Changing the CDRs of a nanobody against a Nitrososphaerota RNA-binding protein

The target is an RNA-binding protein from Nitrososphaerota, or possibly one domain of it: MKNAGSIMHIAGSGRAIIRLKAALPEGQVLYDSKGTKVARVMELIGPVSGPMASAALLTNNTKKSAGSDVFTKDGPAGGRR

The starting nanobody (VHH) is: QVQLVESGGGSVQAGGSLRLSCAASGSTLSTYVMAWFRQAPGKGREGVAVIVGVPVSFDAVKGRFTISQDNAKNTLYLQMNSLKPEDTAMYYCAAVSKSNGFIRFSRPESYQYWGQGTQVTVSS

Backbone model:
């Protein structure tokens, strides 16, 4: 899995606001470090120099999501041989 | 202040390709976030692609359309491959200043400057 960024906070709408290392397409599924689905990118937002995602949460553990790193699985399967 | 003029639209058979151009004048494209939008009859204006450090496509076409920018020619492009009748729409070039601290990249209301549009019609 490749680190895609981190959750900054949960907005009043219930969306996770995620700081991205690079822009991602709408619909991209994001995972926690354990490989569990945690969010889906719904919208790209923010400044050009620091793009963010507004993401729908896919987990009921929203209280533990803020500050957590998020990952994509479309990178190399480097942790698995 | 920037004027945007799209070109390259037209009628094409399904499976064909088109390249849209958006010529800018009055300002340099490099100071703007540049995007393509489209509007099919009876539908709202929908984001197609944007450059946010890297090209990003927002449409359901996934990998068929590629946005690019030539700063030397002050021109934005949309390469449209494997066209389908569902791609029939008016295509718009749009810009917003990179200095904006908060942009909703797929939302037409975030963009300040618009071209007049170029029609793409894909026949079966």
């Amino acid at each position: 899995m490749k680190n895609a960024g981190s959750i900054m906070h949960i907005a009043g709408s219930g969306r996770a606001i995620i700081r991205l290392k690079a822009a991602l397409p709408e619909g991209q599924v994001l995972y926690d470090s354990k490989g569990t689905k945690v969010a889906r990118v719904m919208e790209l937002i923010g400044p050009v120099s620091g793009p963010m995602a507004s993401a729908a949460l896919l987990t009921n553990n929203t209280k533990k999501s803020a500050g957590s790193d998020v990952f994509t699985k479309d990178g190399p399967a480097g942790g698995r041989r | 202040q920037v004027q945007l003029v799209e070109s390259g639209g037209g009628s094409v058979q399904a499976g064909g390709s088109l390249r849209l151009s958006c010529a800018a004048s009055g300002s340099t494209l490099s100071t703007y976030v540049m995007a393509w939008f489209r509007q099919a009859p009876g539908k709202g204006r929908e984001g197609v692609a944007v450059i946010v450090g890297v090209p990003v496509s927002f449409d359901a076409v996934k990998g068929r359309f590629t946005i690019s920018q030539d700063n030397a020619k002050n021109t934005l492009y949309l390469q449209m491959n494997s066209l389908k009748p569902e791609d029939t729409a008016m295509y718009y070039c749009a810009a917003v200043s990179k200095s904006n601290g908060f942009i909703r990249f797929s939302r037409p209301e975030s963009y300040q400057y618009w071209g007049q549009g170029t029609q793409v019609t894909v026949s079966s």

Numbering is sequential along each chain and follows no antibody scheme. The site has two main parts. The binder's CDR3 lies along target strand E43 to I45 and the following loop, making backbone hydrogen bonds, nonpolar contacts and salt bridges. Its CDR2 meets target loop residues A23, P25, E26 and P51.

All structures and binding outcomes here are computed predictions, not measurements. Each design is made from, and compared with, the best so far, called the parent sequence.

Design 1. The changes are R to Y at position 104 and F to M at 105, in CDR3. In simulations of the complex, this variant is predicted to bind far less favorably than the parent sequence. Binder R104 pairs with target E43, while F105 rests against target L44, I45, G46 and V48. The variant cannot be placed reliably, so neither change can be singled out.

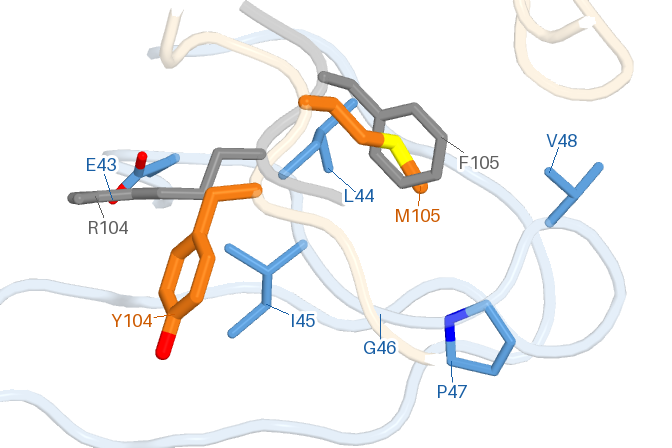
Changes R to Y at 104 and F to M at 105 beside target E43 to V48, with old side chains gray, new ones orange and target residues blue. In every panel, a dashed line is a polar contact in that particular model; the discussion ignores those that don't recur across predictions.

Design 2. If S to T at position 57 and I to A at 103 go ahead, the parent sequence is predicted to be much the better binder. Binder S57 only grazes target P25, and I103 bonds backbone to backbone with target G46. Alanine could keep that bond, so the contacts do not explain why no dependable complex emerges.

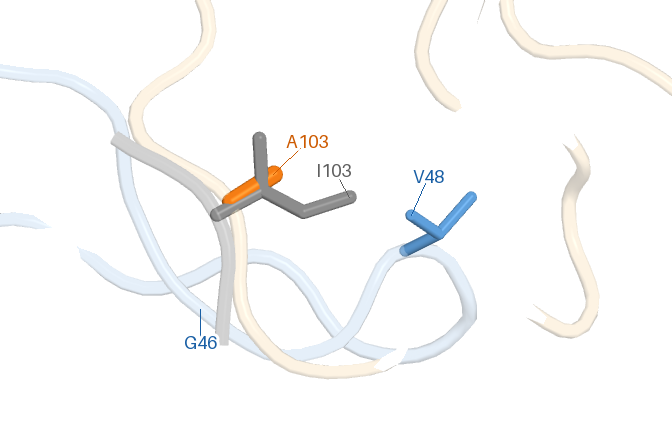
I to A at 103, with target G46 and V48.

Design 3. Swap in V to L at position 54 and F to L at 102, and the nanobody ends up a far weaker predicted binder. Binder V54 brushes target A23, and F102 lies on target I45 and G46. Leucine may cover that surface less well than a flat ring, but the variant's placement is too uncertain to tell.

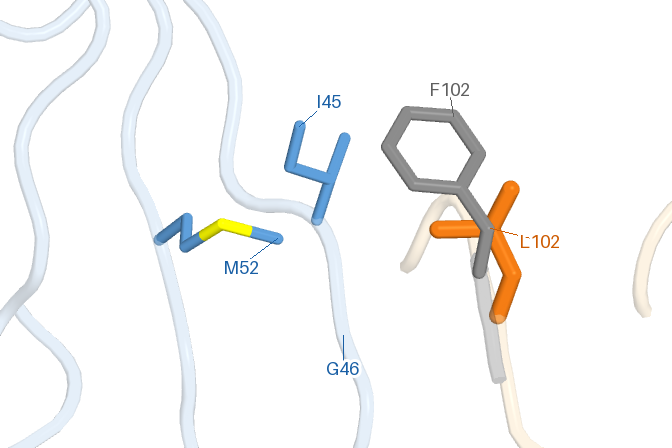
F to L at 102, with target I45, G46 and M52.

Design 4. What F to S at position 102 and R to G at 107 do to modelled binding is reduce it. Little S102 loses the packing on target I45 and hardly reaches G46, while G107 gives up the salt bridge to target E43. Either loss could outweigh the new contact between binder V52 and target V48.

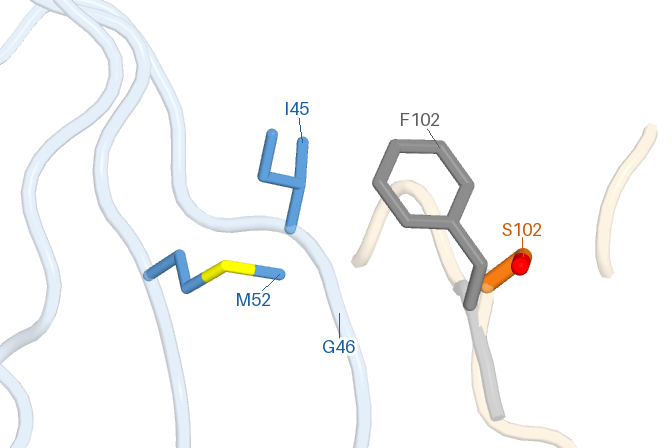
F to S at 102, with target I45, G46 and M52.

Design 5. In simulations, the variant with I to W at position 103 and F to M at 105 is computed to bind far less favorably than the parent sequence. These positions normally make the backbone bonds to target G46 and L44, respectively, and the variant has no trustworthy bound arrangement. M105 also appears in design 1, which casts suspicion on losing the ring, though it is never tried alone.

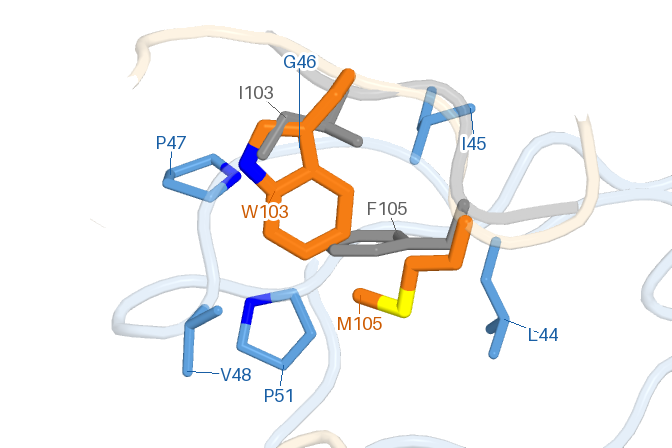
I to W at 103 and F to M at 105, with target L44 to V48 and P51.

Design 6. If R to H at position 107 goes ahead, the parent sequence is expected to remain the better binder. The salt bridge to target E43 dwindles to a faint touch. Histidine is shorter than arginine and mostly neutral, which probably makes it a poor partner for that carboxylate.

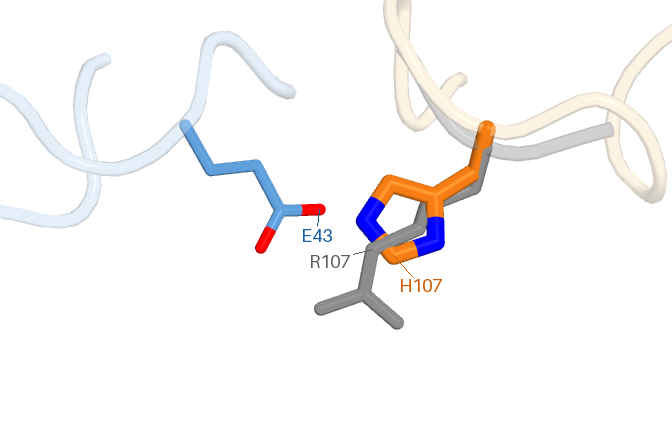
R to H at 107, with target E43.

Design 7. Swap in G to F at position 101 and R to Y at 104, and predicted binding ends up about level with the parent sequence, which is kept. Binder F101 skims target G46 and P47, as glycine does. Y104 loses the salt bridge to target E43 but still covers I45, suggesting that charge at 104 is dispensable.

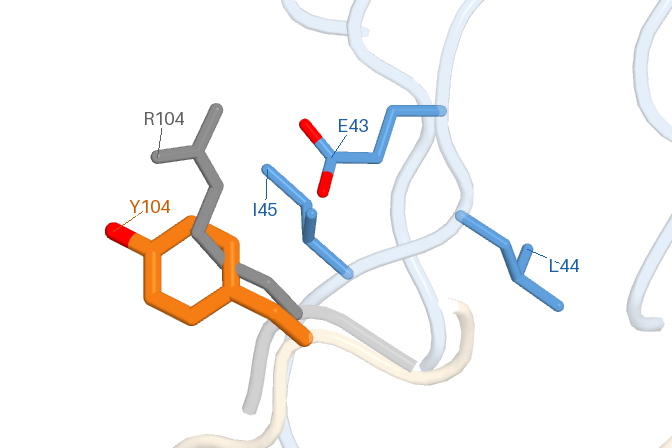
R to Y at 104, with target E43, L44 and I45.

Design 8. What D to S at position 59 and F to Y at 105 do to predicted binding is improve it. Binder Y105 keeps the backbone bond to target L44 and most of the ring packing, while its hydroxyl adds hydrogen bonds to the target backbone at G46 and V48. S59 hydrogen-bonds to target E26, where the like-charged aspartate has no lasting contact. Either change could help, and both enter the parent sequence.

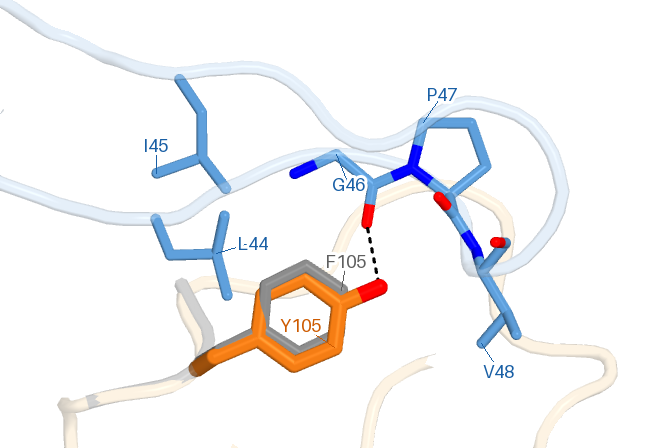
F to Y at 105, with target L44 to V48.

Design 9. In simulations, the variant with G to N at position 53 and R to W at 104 is predicted to bind more favorably than the parent sequence. Where glycine has no consistent contact, binder N53 hydrogen-bonds to the target backbone at K21 and A23 and rests on P51. W104 keeps contact with target I45 and lets go of E43. The amide plausibly anchors CDR2, though this design cannot divide the credit. Both changes carry forward.

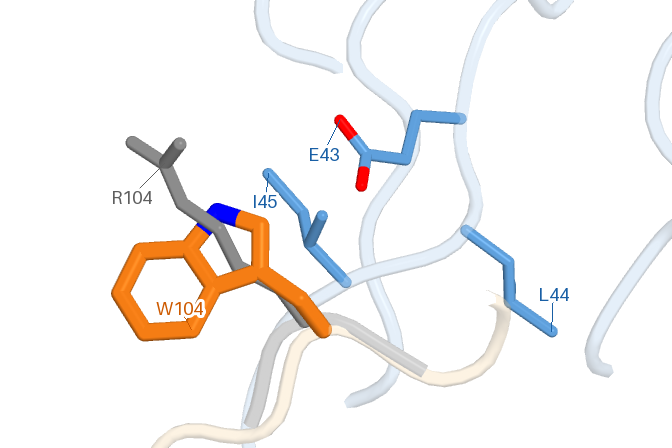
R to W at 104, with target E43, L44 and I45.

Design 10. If V to W at position 52 and S to R at 59 go ahead, the parent sequence will be the better predicted binder by far. Binder W52 reaches beyond target A23 to V48 and P51, but N53 loses its hydrogen bonds and packing, perhaps through crowding. R59 engages target E26 more closely, yet brings its positive charge near target R40.

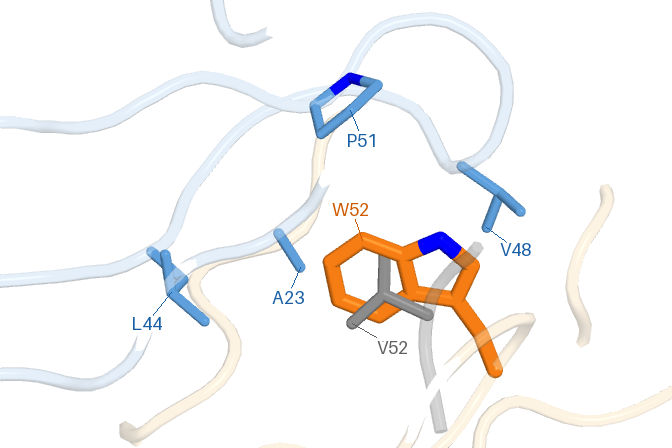
V to W at 52, with target A23, L44, V48 and P51.

Design 11. Swap in F to Y at position 58 and the nanobody ends up a stronger predicted binder. Either ring lies against target E26. The gain appears next door: binder S59, which only brushes target E26 in the parent sequence, now hydrogen-bonds to it through both backbone and side chain. Tyrosine may therefore help by settling the loop, although binder V56 loses contact with target L24. This becomes the parent sequence.

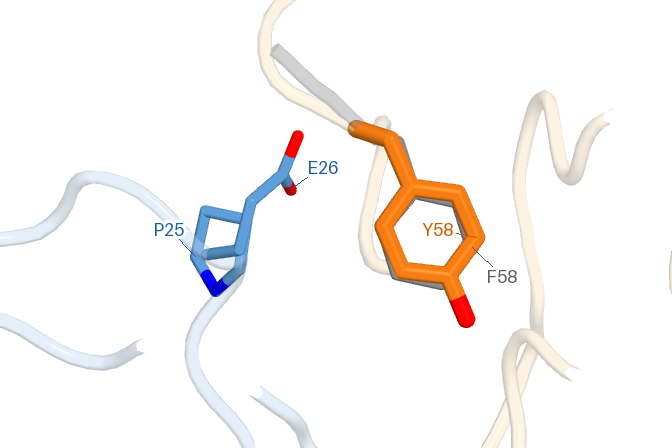
F to Y at 58, with target P25 and E26.

Design 12. What Y to E at position 105 does to computed binding is reduce it sharply. Binder Y105 covers target L44, I45 and G46 and hydrogen-bonds to the backbone of G46 to V48. With glutamate, no convincing complex forms, probably because the ring is gone and a charge faces a largely nonpolar patch.

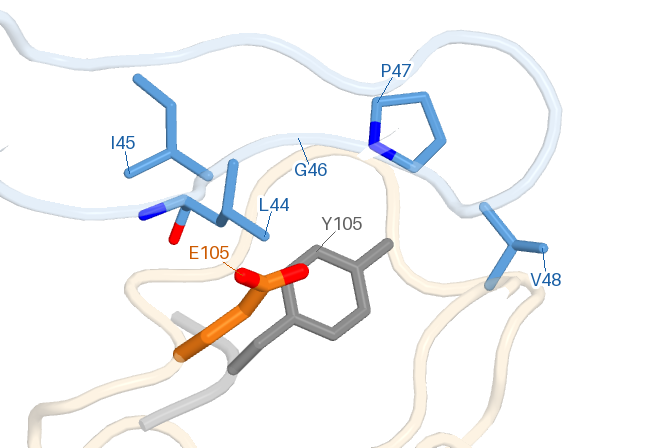
Y to E at 105, with target L44 to V48.

Design 13. In simulations, the variant with N to S at position 53 and R to K at 107 is predicted to bind far less favorably than the parent sequence. Binder K107 preserves the salt bridge to target E43. The shorter S53 still bonds to target A23 but loses K21 and P51, and binder V54 leaves target A22. That points toward position 53 without clearing lysine.

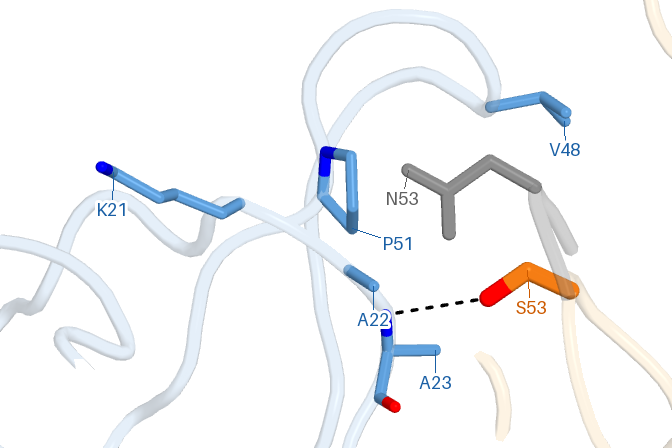
N to S at 53, with target K21 to A23, V48 and P51.

Design 14. If N to G at position 53 and I to P at 103 go ahead, the parent sequence is predicted to bind far better. Glycine removes the amide that holds target K21 and A23. Proline lacks a backbone NH and restricts the loop, so it may disrupt the pairing with target G46. Both explanations are tentative, since the variant cannot be positioned with confidence.

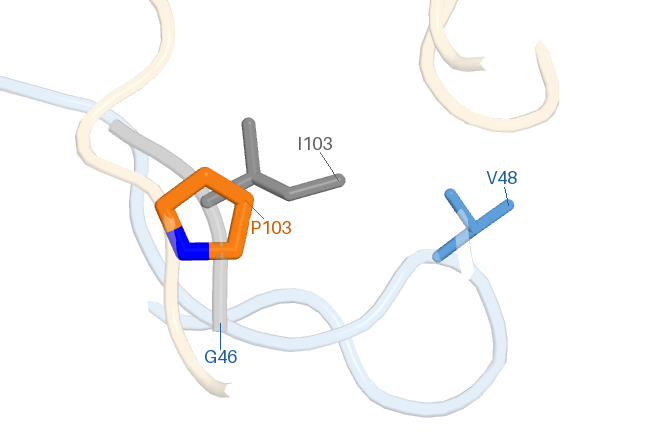
I to P at 103, with target G46 and V48.

Design 15. Swap in V to I at position 52 and K to R at 98, and the modelled binder ends up much weaker. Binder I52 trades target A23 for L44, and R98 presses more closely on target V48. Meanwhile binder N53 loses its hydrogen bonds and packing, so even slightly more bulk at 52 may displace it.

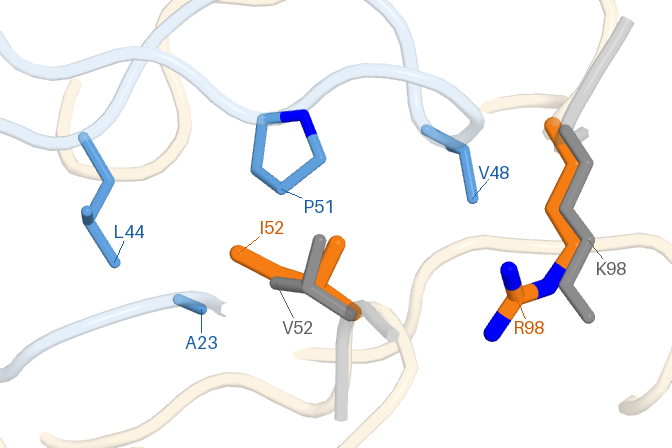
V to I at 52 and K to R at 98, with target A23, L44, V48 and P51.

Design 16. What Y to H at position 58 does to predicted binding is reduce it. The smaller ring scarcely meets target E26. Binder S59 also loses its backbone bond to that residue, and N53 its bond to target K21, suggesting that a larger ring helps seat CDR2.

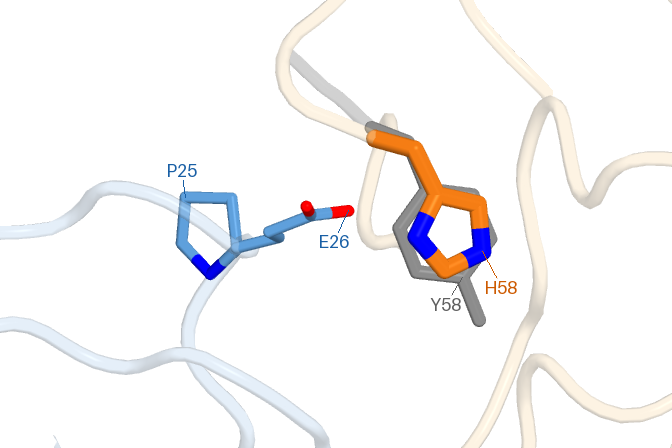
Y to H at 58, with target P25 and E26.

Design 17. In simulations, the variant with N to K at position 53 is computed to bind far less favorably than the parent sequence. Lysine lies against target V48 instead of bonding to K21 and A23, and binder V54 loses its packing on target A22 and A23. This lone change suggests that the target backbone here suits a compact amide better than a long, charged chain.

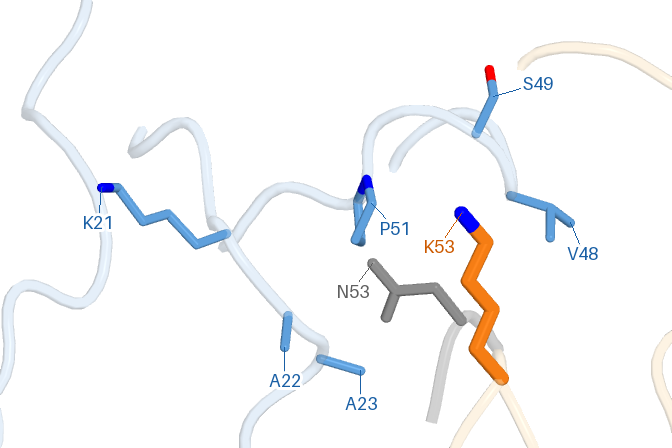
N to K at 53, with target K21 to A23, V48, S49 and P51.

Design 18. If V to Y at position 52 and S to G at 106 go ahead, the parent sequence is expected to be much the better binder. Binder Y52 adds contact with target P51, while N53 loses that contact and its hydrogen bonds, again consistent with crowding. Position 106 hardly meets the target either way, though glycine could loosen CDR3.

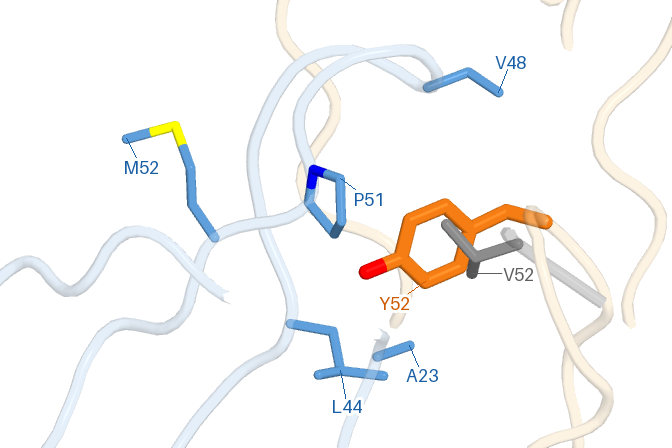
V to Y at 52, with target A23, L44, V48, P51 and M52.

The best overall is design 11, with a confidently modelled interface and far better predicted binding than the start. It carries G to N at 53, F to Y at 58, D to S at 59, R to W at 104 and F to Y at 105.

Its sequence is: QVQLVESGGGSVQAGGSLRLSCAASGSTLSTYVMAWFRQAPGKGREGVAVIVNVPVSYSAVKGRFTISQDNAKNTLYLQMNSLKPEDTAMYYCAAVSKSNGFIWYSRPESYQYWGQGTQVTVSS

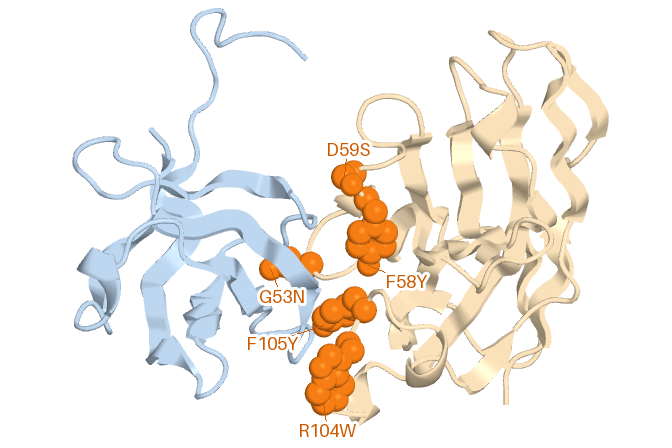
The final complex, with the target pale blue, the binder pale orange and side chains that differ from the start as orange spheres.

For this target, the predictions favor a binder that hydrogen-bonds to exposed backbone and covers the nonpolar surface beside it. In CDR3, that means backbone pairing from positions 103 and 105 to target G46 and L44, with tyrosine at 105 supplying both ring and hydroxyl. Binder F102 and W104 cover target I45, and R107 supplies the positive charge for target E43. In CDR2, they favor asparagine at 53 for the target K21 to A23 backbone, a compact valine at 52, and Y58 with S59 against target E26.

They disfavor glutamate at 105, lysine at 53, and histidine at 58 or 107. Enlarging 52, shortening 53, replacing I103, removing the ring at 102 and putting methionine at 105 also look unfavorable, although that evidence comes only from paired changes.